# Fitting a minibinder to the strands and loops of TraO

Greasy side chains lie exposed along the strands of this site on the conjugal transfer protein TraO from Bacteroidota, while the neighboring loops present charges and backbone groups. A binder faces the problem of covering the former without leaving the latter short of partners.

The target sequence: MKKTKLFLTALLAITISKSYSQTYKCAFGVNIGGTQDGMGVMINYNYFIKGDNSIAISILATDSQYKYKEGDKITYNDLTLNLGYSTNLYCTKNRKFGINLGLGATVGYEIVNTSNKTLSNGGLVLGNSKTIYGAYTGVDLDYLINDRITLFLKANEYYHANSDLGNLIPFAGLGLRYYAN

The starting binder, two helices joined by a long loop: DEEIEELREELRELREELLASAKGKPLVEDNGNEEPHQSEQAYGFSKLILTVVSKLIVYAVRRQ

Structures and binding outcomes here are computational estimates, and none has been measured. Each variant is built on and compared with the best design so far, called the template. All changes are to the binder.

## 1. What does p.Lys23Pro + p.Glu29Ala do in the loop?

Lys23 grazes the target's Gly166, while Glu29 lies against its Leu124 and Leu126. Predicted affinity is essentially unchanged, so the template stays. Ala29 loses packing with Leu124 but keeps a backbone hydrogen bond to it, which may matter more than the side chain.

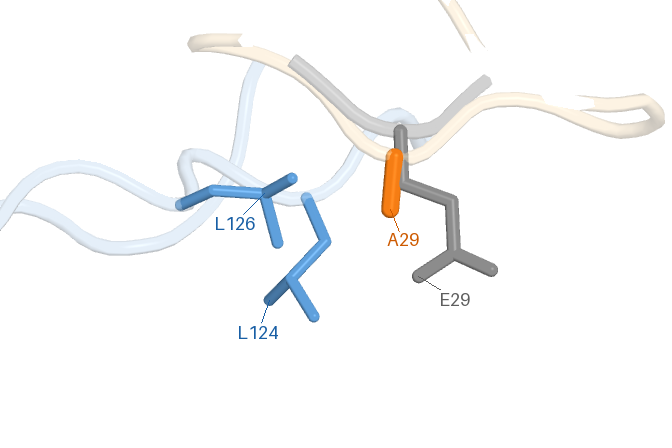
The p.Glu29Ala change beside target Leu124 and Leu126, with the old side chain gray, the new one orange and target residues blue. In every panel, a dashed line is a polar contact in that particular model; the text goes by what most predictions agree on, which may be fewer bonds.

## 2. How does p.Pro36Glu + p.Phe45Trp + p.Leu48Ala + p.Ala60Arg fare?

Loop residue Pro36 brushes target Tyr66. In the second helix, Phe45 rests on target Pro170, Ala60 meets target Leu89, and Leu48 has no steady partner.

The variant ranks better and becomes the template. Trp45 extends to the target's Gly34 and Ala172, and Arg60 hydrogen-bonds to its Ala13 backbone. Glycine and alanine plausibly leave room for the broader ring, though no single change can claim the gain.

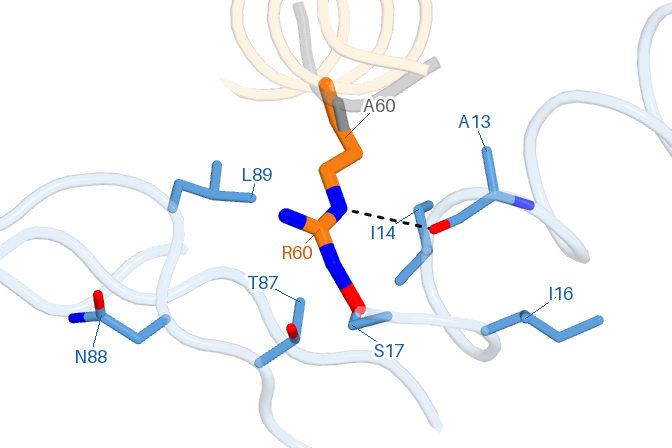
The p.Ala60Arg change near target Ala13 and Leu89.

## 3. What follows from p.Leu18Ile + p.Lys25Arg?

Leu18, in the first helix, packs against target Tyr159, and Lys25, in the loop, hydrogen-bonds to the backbone of target Ser163. Predicted affinity decreases sharply. Ile18 contacts the target's Leu168 instead, while Arg25 pairs with its Asp164 but approaches its positive Lys130. Even conservative swaps may upset the local fit.

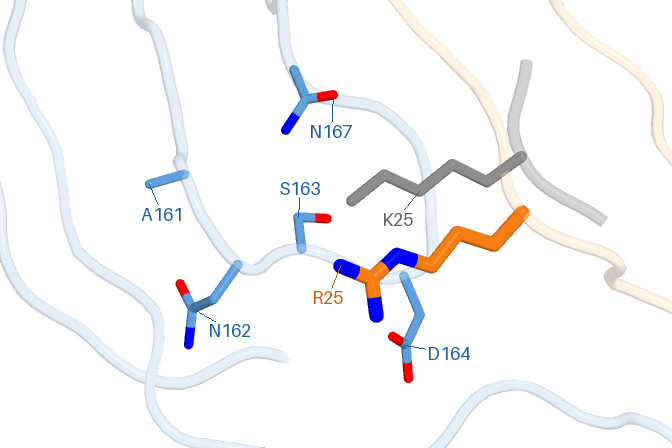
The p.Lys25Arg change near target Ser163 and Asp164.

## 4. Does p.Glu36Pro + p.Gln38Tyr + p.Thr51Asp make a difference?

Glu36 and Gln38 only skim target Tyr66, and Thr51, in the second helix, makes no lasting contact. The combination is computed to be favorable and is carried forward. The new side chains add no firm contacts, but binder Ser21 and Lys25 gain backbone hydrogen bonds with target Asn167 and Asp164. An indirect effect on loop shape is possible.

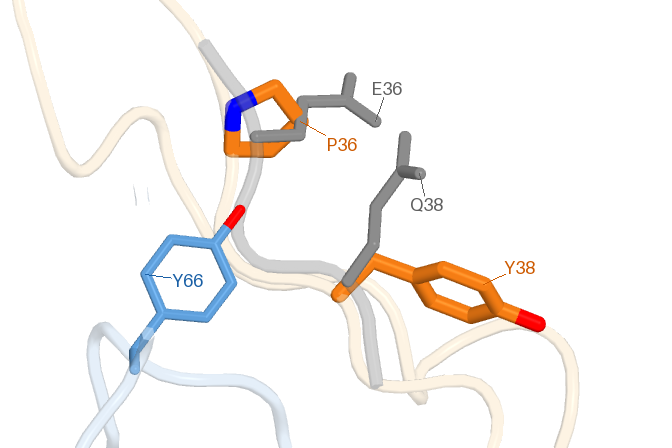
The p.Glu36Pro and p.Gln38Tyr changes beside target Tyr66.

## 5. What happens with p.Glu13Pro + p.Ala22Gly + p.Leu56Lys?

Glu13, in the first helix, has no steady partner, and Ala22 grazes target Leu165 and Gly166. Leu56, in the second helix, nestles among the target's Leu89, Ile99, Leu101 and Val139.

This variant ranks far worse, and no reliable bound arrangement emerges. Burying lysine in an oily patch is probably costly, but proline could also break the first helix, and glycine could loosen the loop.

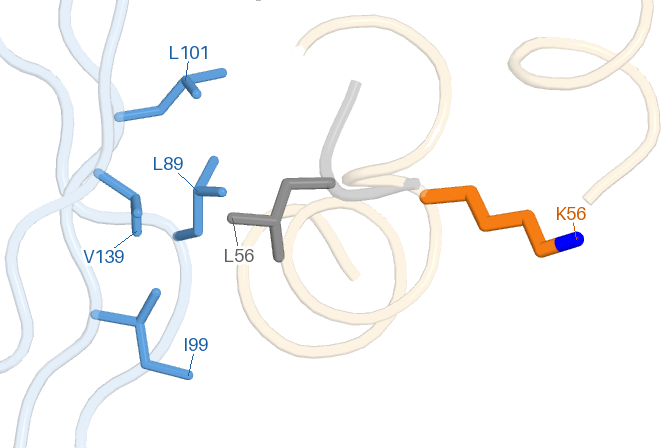
The p.Leu56Lys change, overlaid on the earlier pose, among target Leu89, Ile99, Leu101 and Val139.

## 6. Where does p.Glu10Met + p.Lys25Gln + p.Tyr38Leu lead?

Glu10, in the first helix, touches target Leu6, and Tyr38 brushes target Tyr66. Lys25 holds target Asp164 through a salt bridge and a backbone bond.

The result is a large decrease in predicted affinity. Leu38 finds target Gln36, but Met10 and Gln25 make no steady contacts. Neutral glutamine cannot form the salt bridge, a likely part of the cost.

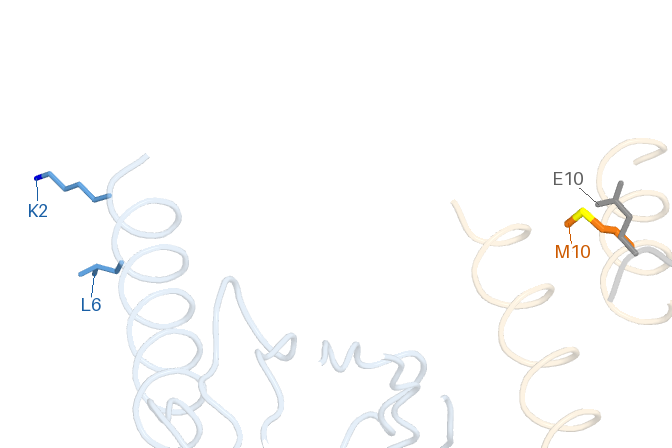
The p.Glu10Met change near target Lys2 and Leu6.

## 7. How does the second helix take p.Gln41Trp + p.Trp45Phe + p.Ile49Phe?

Gln41 hydrogen-bonds to the target backbone at Thr35 and Asp37. Trp45 covers the target's Gly34, Pro170 and Ala172, and Ile49 meets its Ala155, Asn156 and Pro170.

The set is computed to be unfavorable. Phe49 reaches more target residues, but Phe45 keeps only Pro170 and Trp41 trades hydrogen bonds for packing. The added aromatic contact apparently fails to compensate.

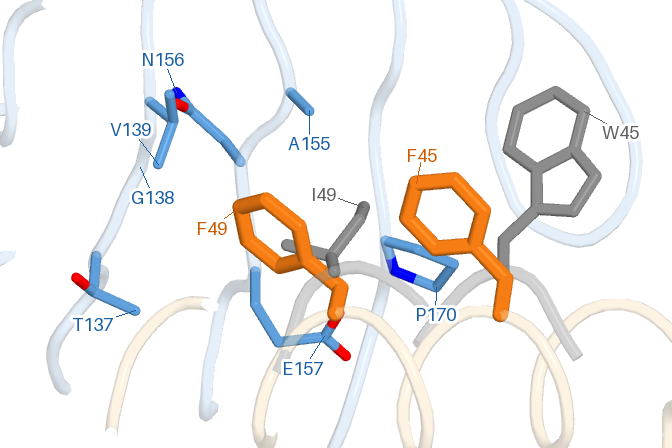
The p.Ile49Phe and p.Trp45Phe changes near target Ala155, Asn156 and Pro170.

## 8. What comes of p.Glu10Val + p.Leu50Ala + p.Ile57Leu?

Glu10 contacts target Leu6. In the second helix, Leu50 leans on target Glu157, and Ile57 skims target Ala10 and Leu101.

Predicted affinity decreases steeply. Val10 retains its partner and Leu57 packs against target Ala10 and Ile14, but Ala50 no longer reaches Glu157. That gap may contribute, alongside hydrogen bonds lost elsewhere.

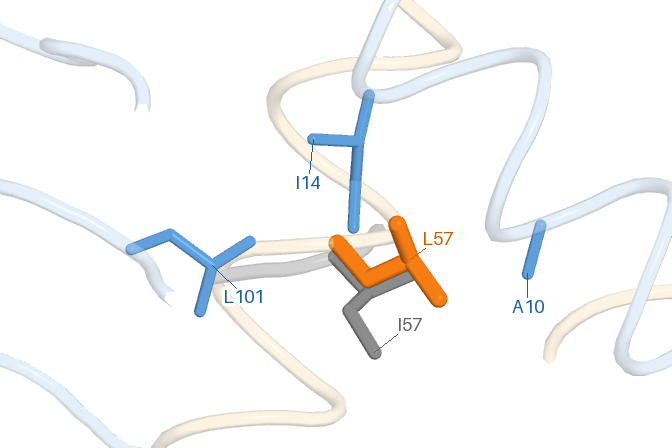
The p.Ile57Leu change near target Ala10, Ile14 and Leu101.

## 9. What is the effect of p.Glu17Leu + p.Leu27Arg + p.His37Phe + p.Tyr59Phe?

In the loop, Leu27 packs against the target's Tyr66, Ile74 and Leu165, while His37 hydrogen-bonds to its Asp37 and its Leu165 backbone. The helical residues Glu17 and Tyr59 make little or no contact.

The variant ranks worse. Arg27 keeps just a backbone bond to target Leu126, and Phe37 packs without hydrogen bonding. These two spots appear to prefer their original chemistry, nonpolar and polar respectively.

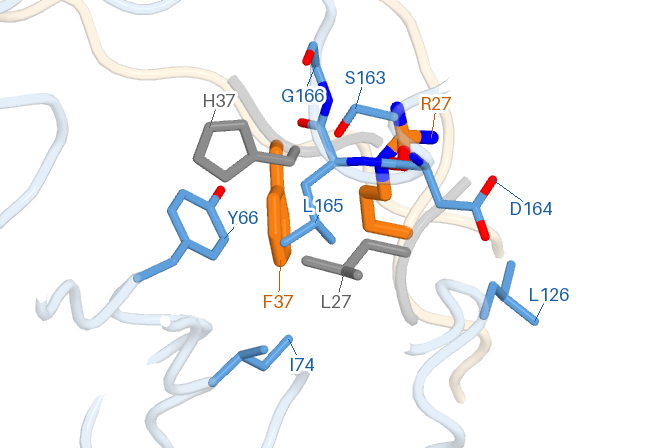
The p.Leu27Arg and p.His37Phe changes near target Tyr66, Ile74 and Leu165.

## 10. How does p.Ala22Arg + p.Trp45Phe compare?

Ala22 sits lightly against target Leu165 and Gly166, while Trp45 spans its patch around target Pro170. The pair is computed to be strongly unfavorable. Arg22 hydrogen-bonds to target Gln36, yet binder Ser21 loses target Asn167, and Phe45 again covers less. The long arginine may displace the start of the loop.

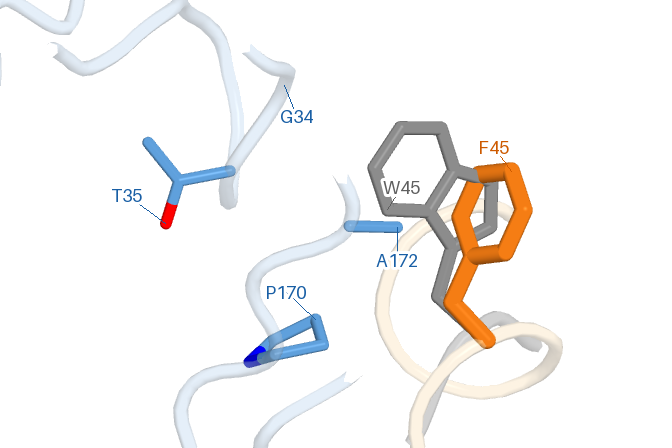
The p.Trp45Phe change near target Gly34, Thr35, Pro170 and Ala172.

## 11. What does p.Leu27His + p.Glu34Arg + p.Leu50Ile + p.Gln64Glu bring?

Leu27 occupies its nonpolar loop site, Glu34 touches target Leu126, Leu50 meets target Glu157, and the terminal Gln64 grazes target Ala13 and Ile16.

Predicted affinity decreases. Arg34 and Ile50 keep their partners, but His27 loses target Ile74, and backbone bonds to target Asp164 and Asn167 disappear. A more polar residue at 27 may seat the loop less well.

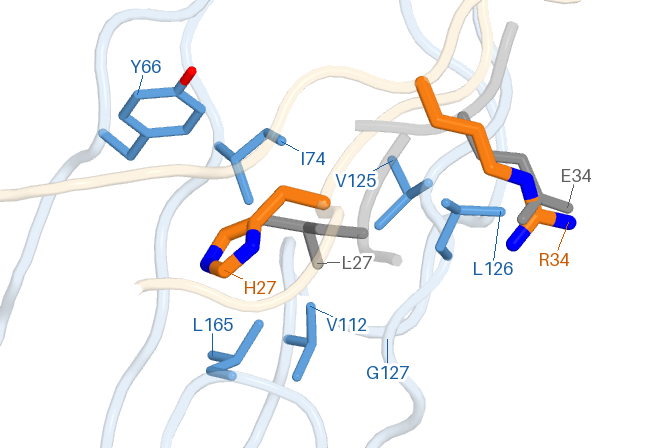
The p.Leu27His and p.Glu34Arg changes near target Tyr66, Ile74, Leu126 and Leu165.

## 12. How does p.Trp45Phe + p.Arg60Ala play out?

Trp45 lies over target Gly34, Pro170 and Ala172. Arg60 packs on the target's Leu89 and hydrogen-bonds to its backbone at Ala13 and Ile16.

Reverting both ranks worse. Phe45 retreats to Pro170, and Ala60 makes only glancing contact. This supports the value of the two larger residues together, without separating their contributions.

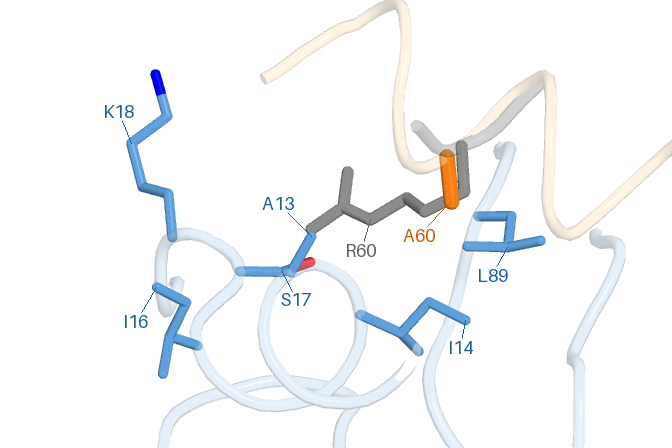
The p.Arg60Ala change near target Ala13, Ile16 and Leu89.

## 13. What about p.Glu17Ala + p.Gln41Pro + p.Arg60Ala?

Glu17 has no steady partner, whereas Gln41 and Arg60 both hydrogen-bond to target backbone. These changes are computed to be unfavorable. Pro41 loses contact, and Ala60 keeps only target Leu89. Neither new side chain can donate a hydrogen bond, and proline may also distort the second helix.

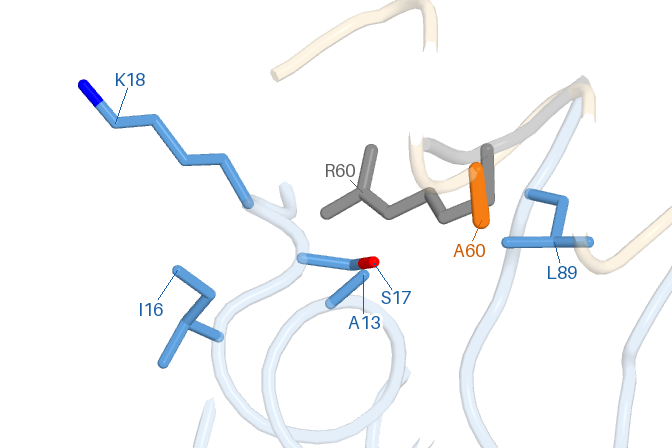
The p.Arg60Ala change beside target Ala13, Ser17 and Leu89.

## 14. What results from p.Asn31Pro + p.Val53Ala?

Asn31, in the loop, has no lasting target contact. Val53, in the second helix, presses on target Leu101, Thr137 and Gly138.

Predicted affinity increases, making this the new template. Pro31 gains no partner and Ala53 only brushes the target, so their contacts do not explain the gain. Proline might stiffen the loop, or alanine might let the helix settle more comfortably.

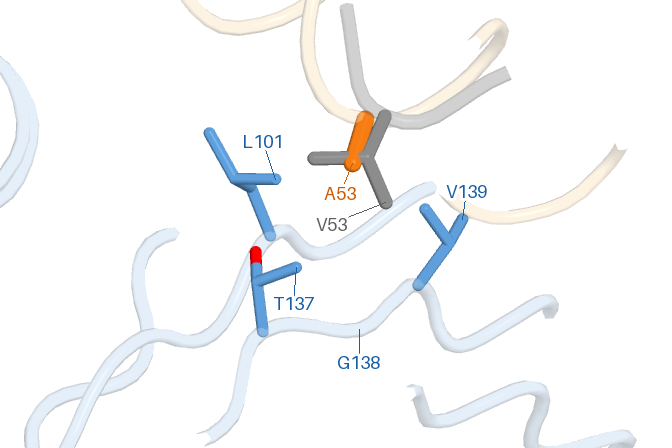
The p.Val53Ala change near target Leu101, Thr137, Gly138 and Val139.

## 15. How does the interface respond to p.Lys23Phe + p.Leu27Arg + p.Val28Met + p.Arg60Met?

Lys23 grazes the target's Gly166, Leu27 meets its Leu165, Val28 fits against its Tyr68, Ile74 and Leu119, and Arg60 rests on its Leu89.

The variant ranks much worse. Phe23 finds no partner, although Arg27 and Met60 add packing and Met28 keeps valine's neighbors. Backbone bonds to target Asp164 and Asn167 vanish, suggesting that the loop's placement suffers.

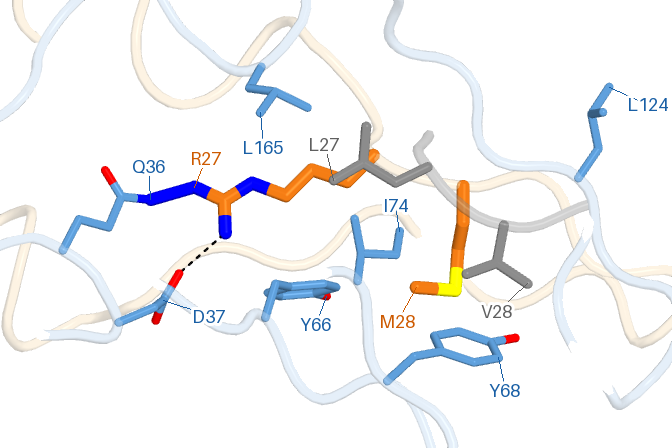
The p.Leu27Arg and p.Val28Met changes near target Tyr66, Tyr68, Ile74 and Leu165.

## 16. What does p.Leu18Phe + p.Lys25Arg do?

Leu18 packs against target Tyr159 and Leu168, and Lys25 forms a salt bridge with target Asp164. Predicted affinity decreases. Phe18 and Arg25 both keep those partners, so the contacts offer no clear explanation.

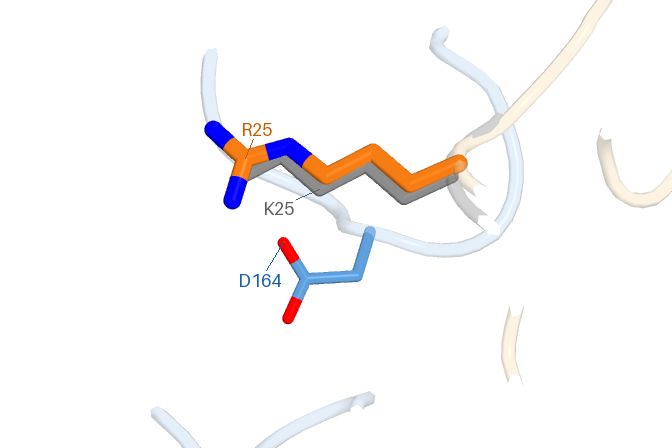
The p.Lys25Arg change beside target Asp164.

## What TraO asks of a binder

Variant 14 is the best design overall and ranks far better than the start. It carries p.Asn31Pro + p.Gln38Tyr + p.Phe45Trp + p.Leu48Ala + p.Thr51Asp + p.Val53Ala + p.Ala60Arg.

Its sequence: DEEIEELREELRELREELLASAKGKPLVEDPGNEEPHYSEQAYGWSKAILDVASKLIVYRVRRQ

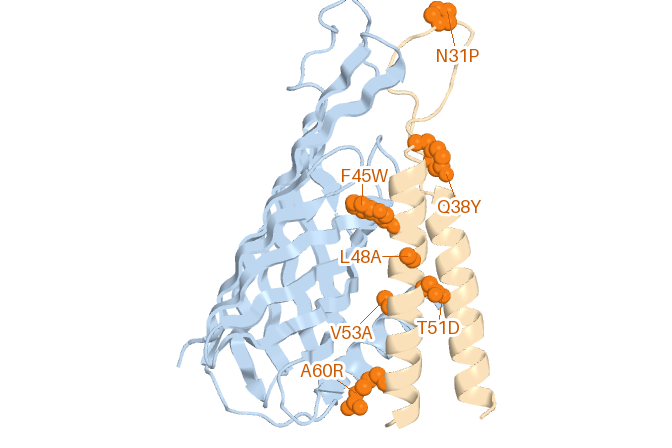
The final complex, with the target pale blue, the binder pale orange and side chains that differ from the start as orange spheres.

Changes always came in groups, so preferences at single positions are inferences. Along the binder's helices, the predictions favor leucine at 18 against target Tyr159 and Leu168, tryptophan at 45 over target Gly34 and Pro170, and aliphatic residues at 49, 50 and 56. The best design pairs these with a small residue at 53 and arginine at 60.

In the binder's loop, they favor lysine at 25 beside target Asp164, nonpolar Leu27 and Val28, and a hydrogen-bonding histidine at 37. Backbone bonds to the target's Leu124, Leu126, Asp164 and Asn167 appear worth preserving. The predictions argue against charge at 27 or 56, prolines within the helices, removing the polar side chain at 41, and adding bulk at the expense of the loop's hydrogen bonds.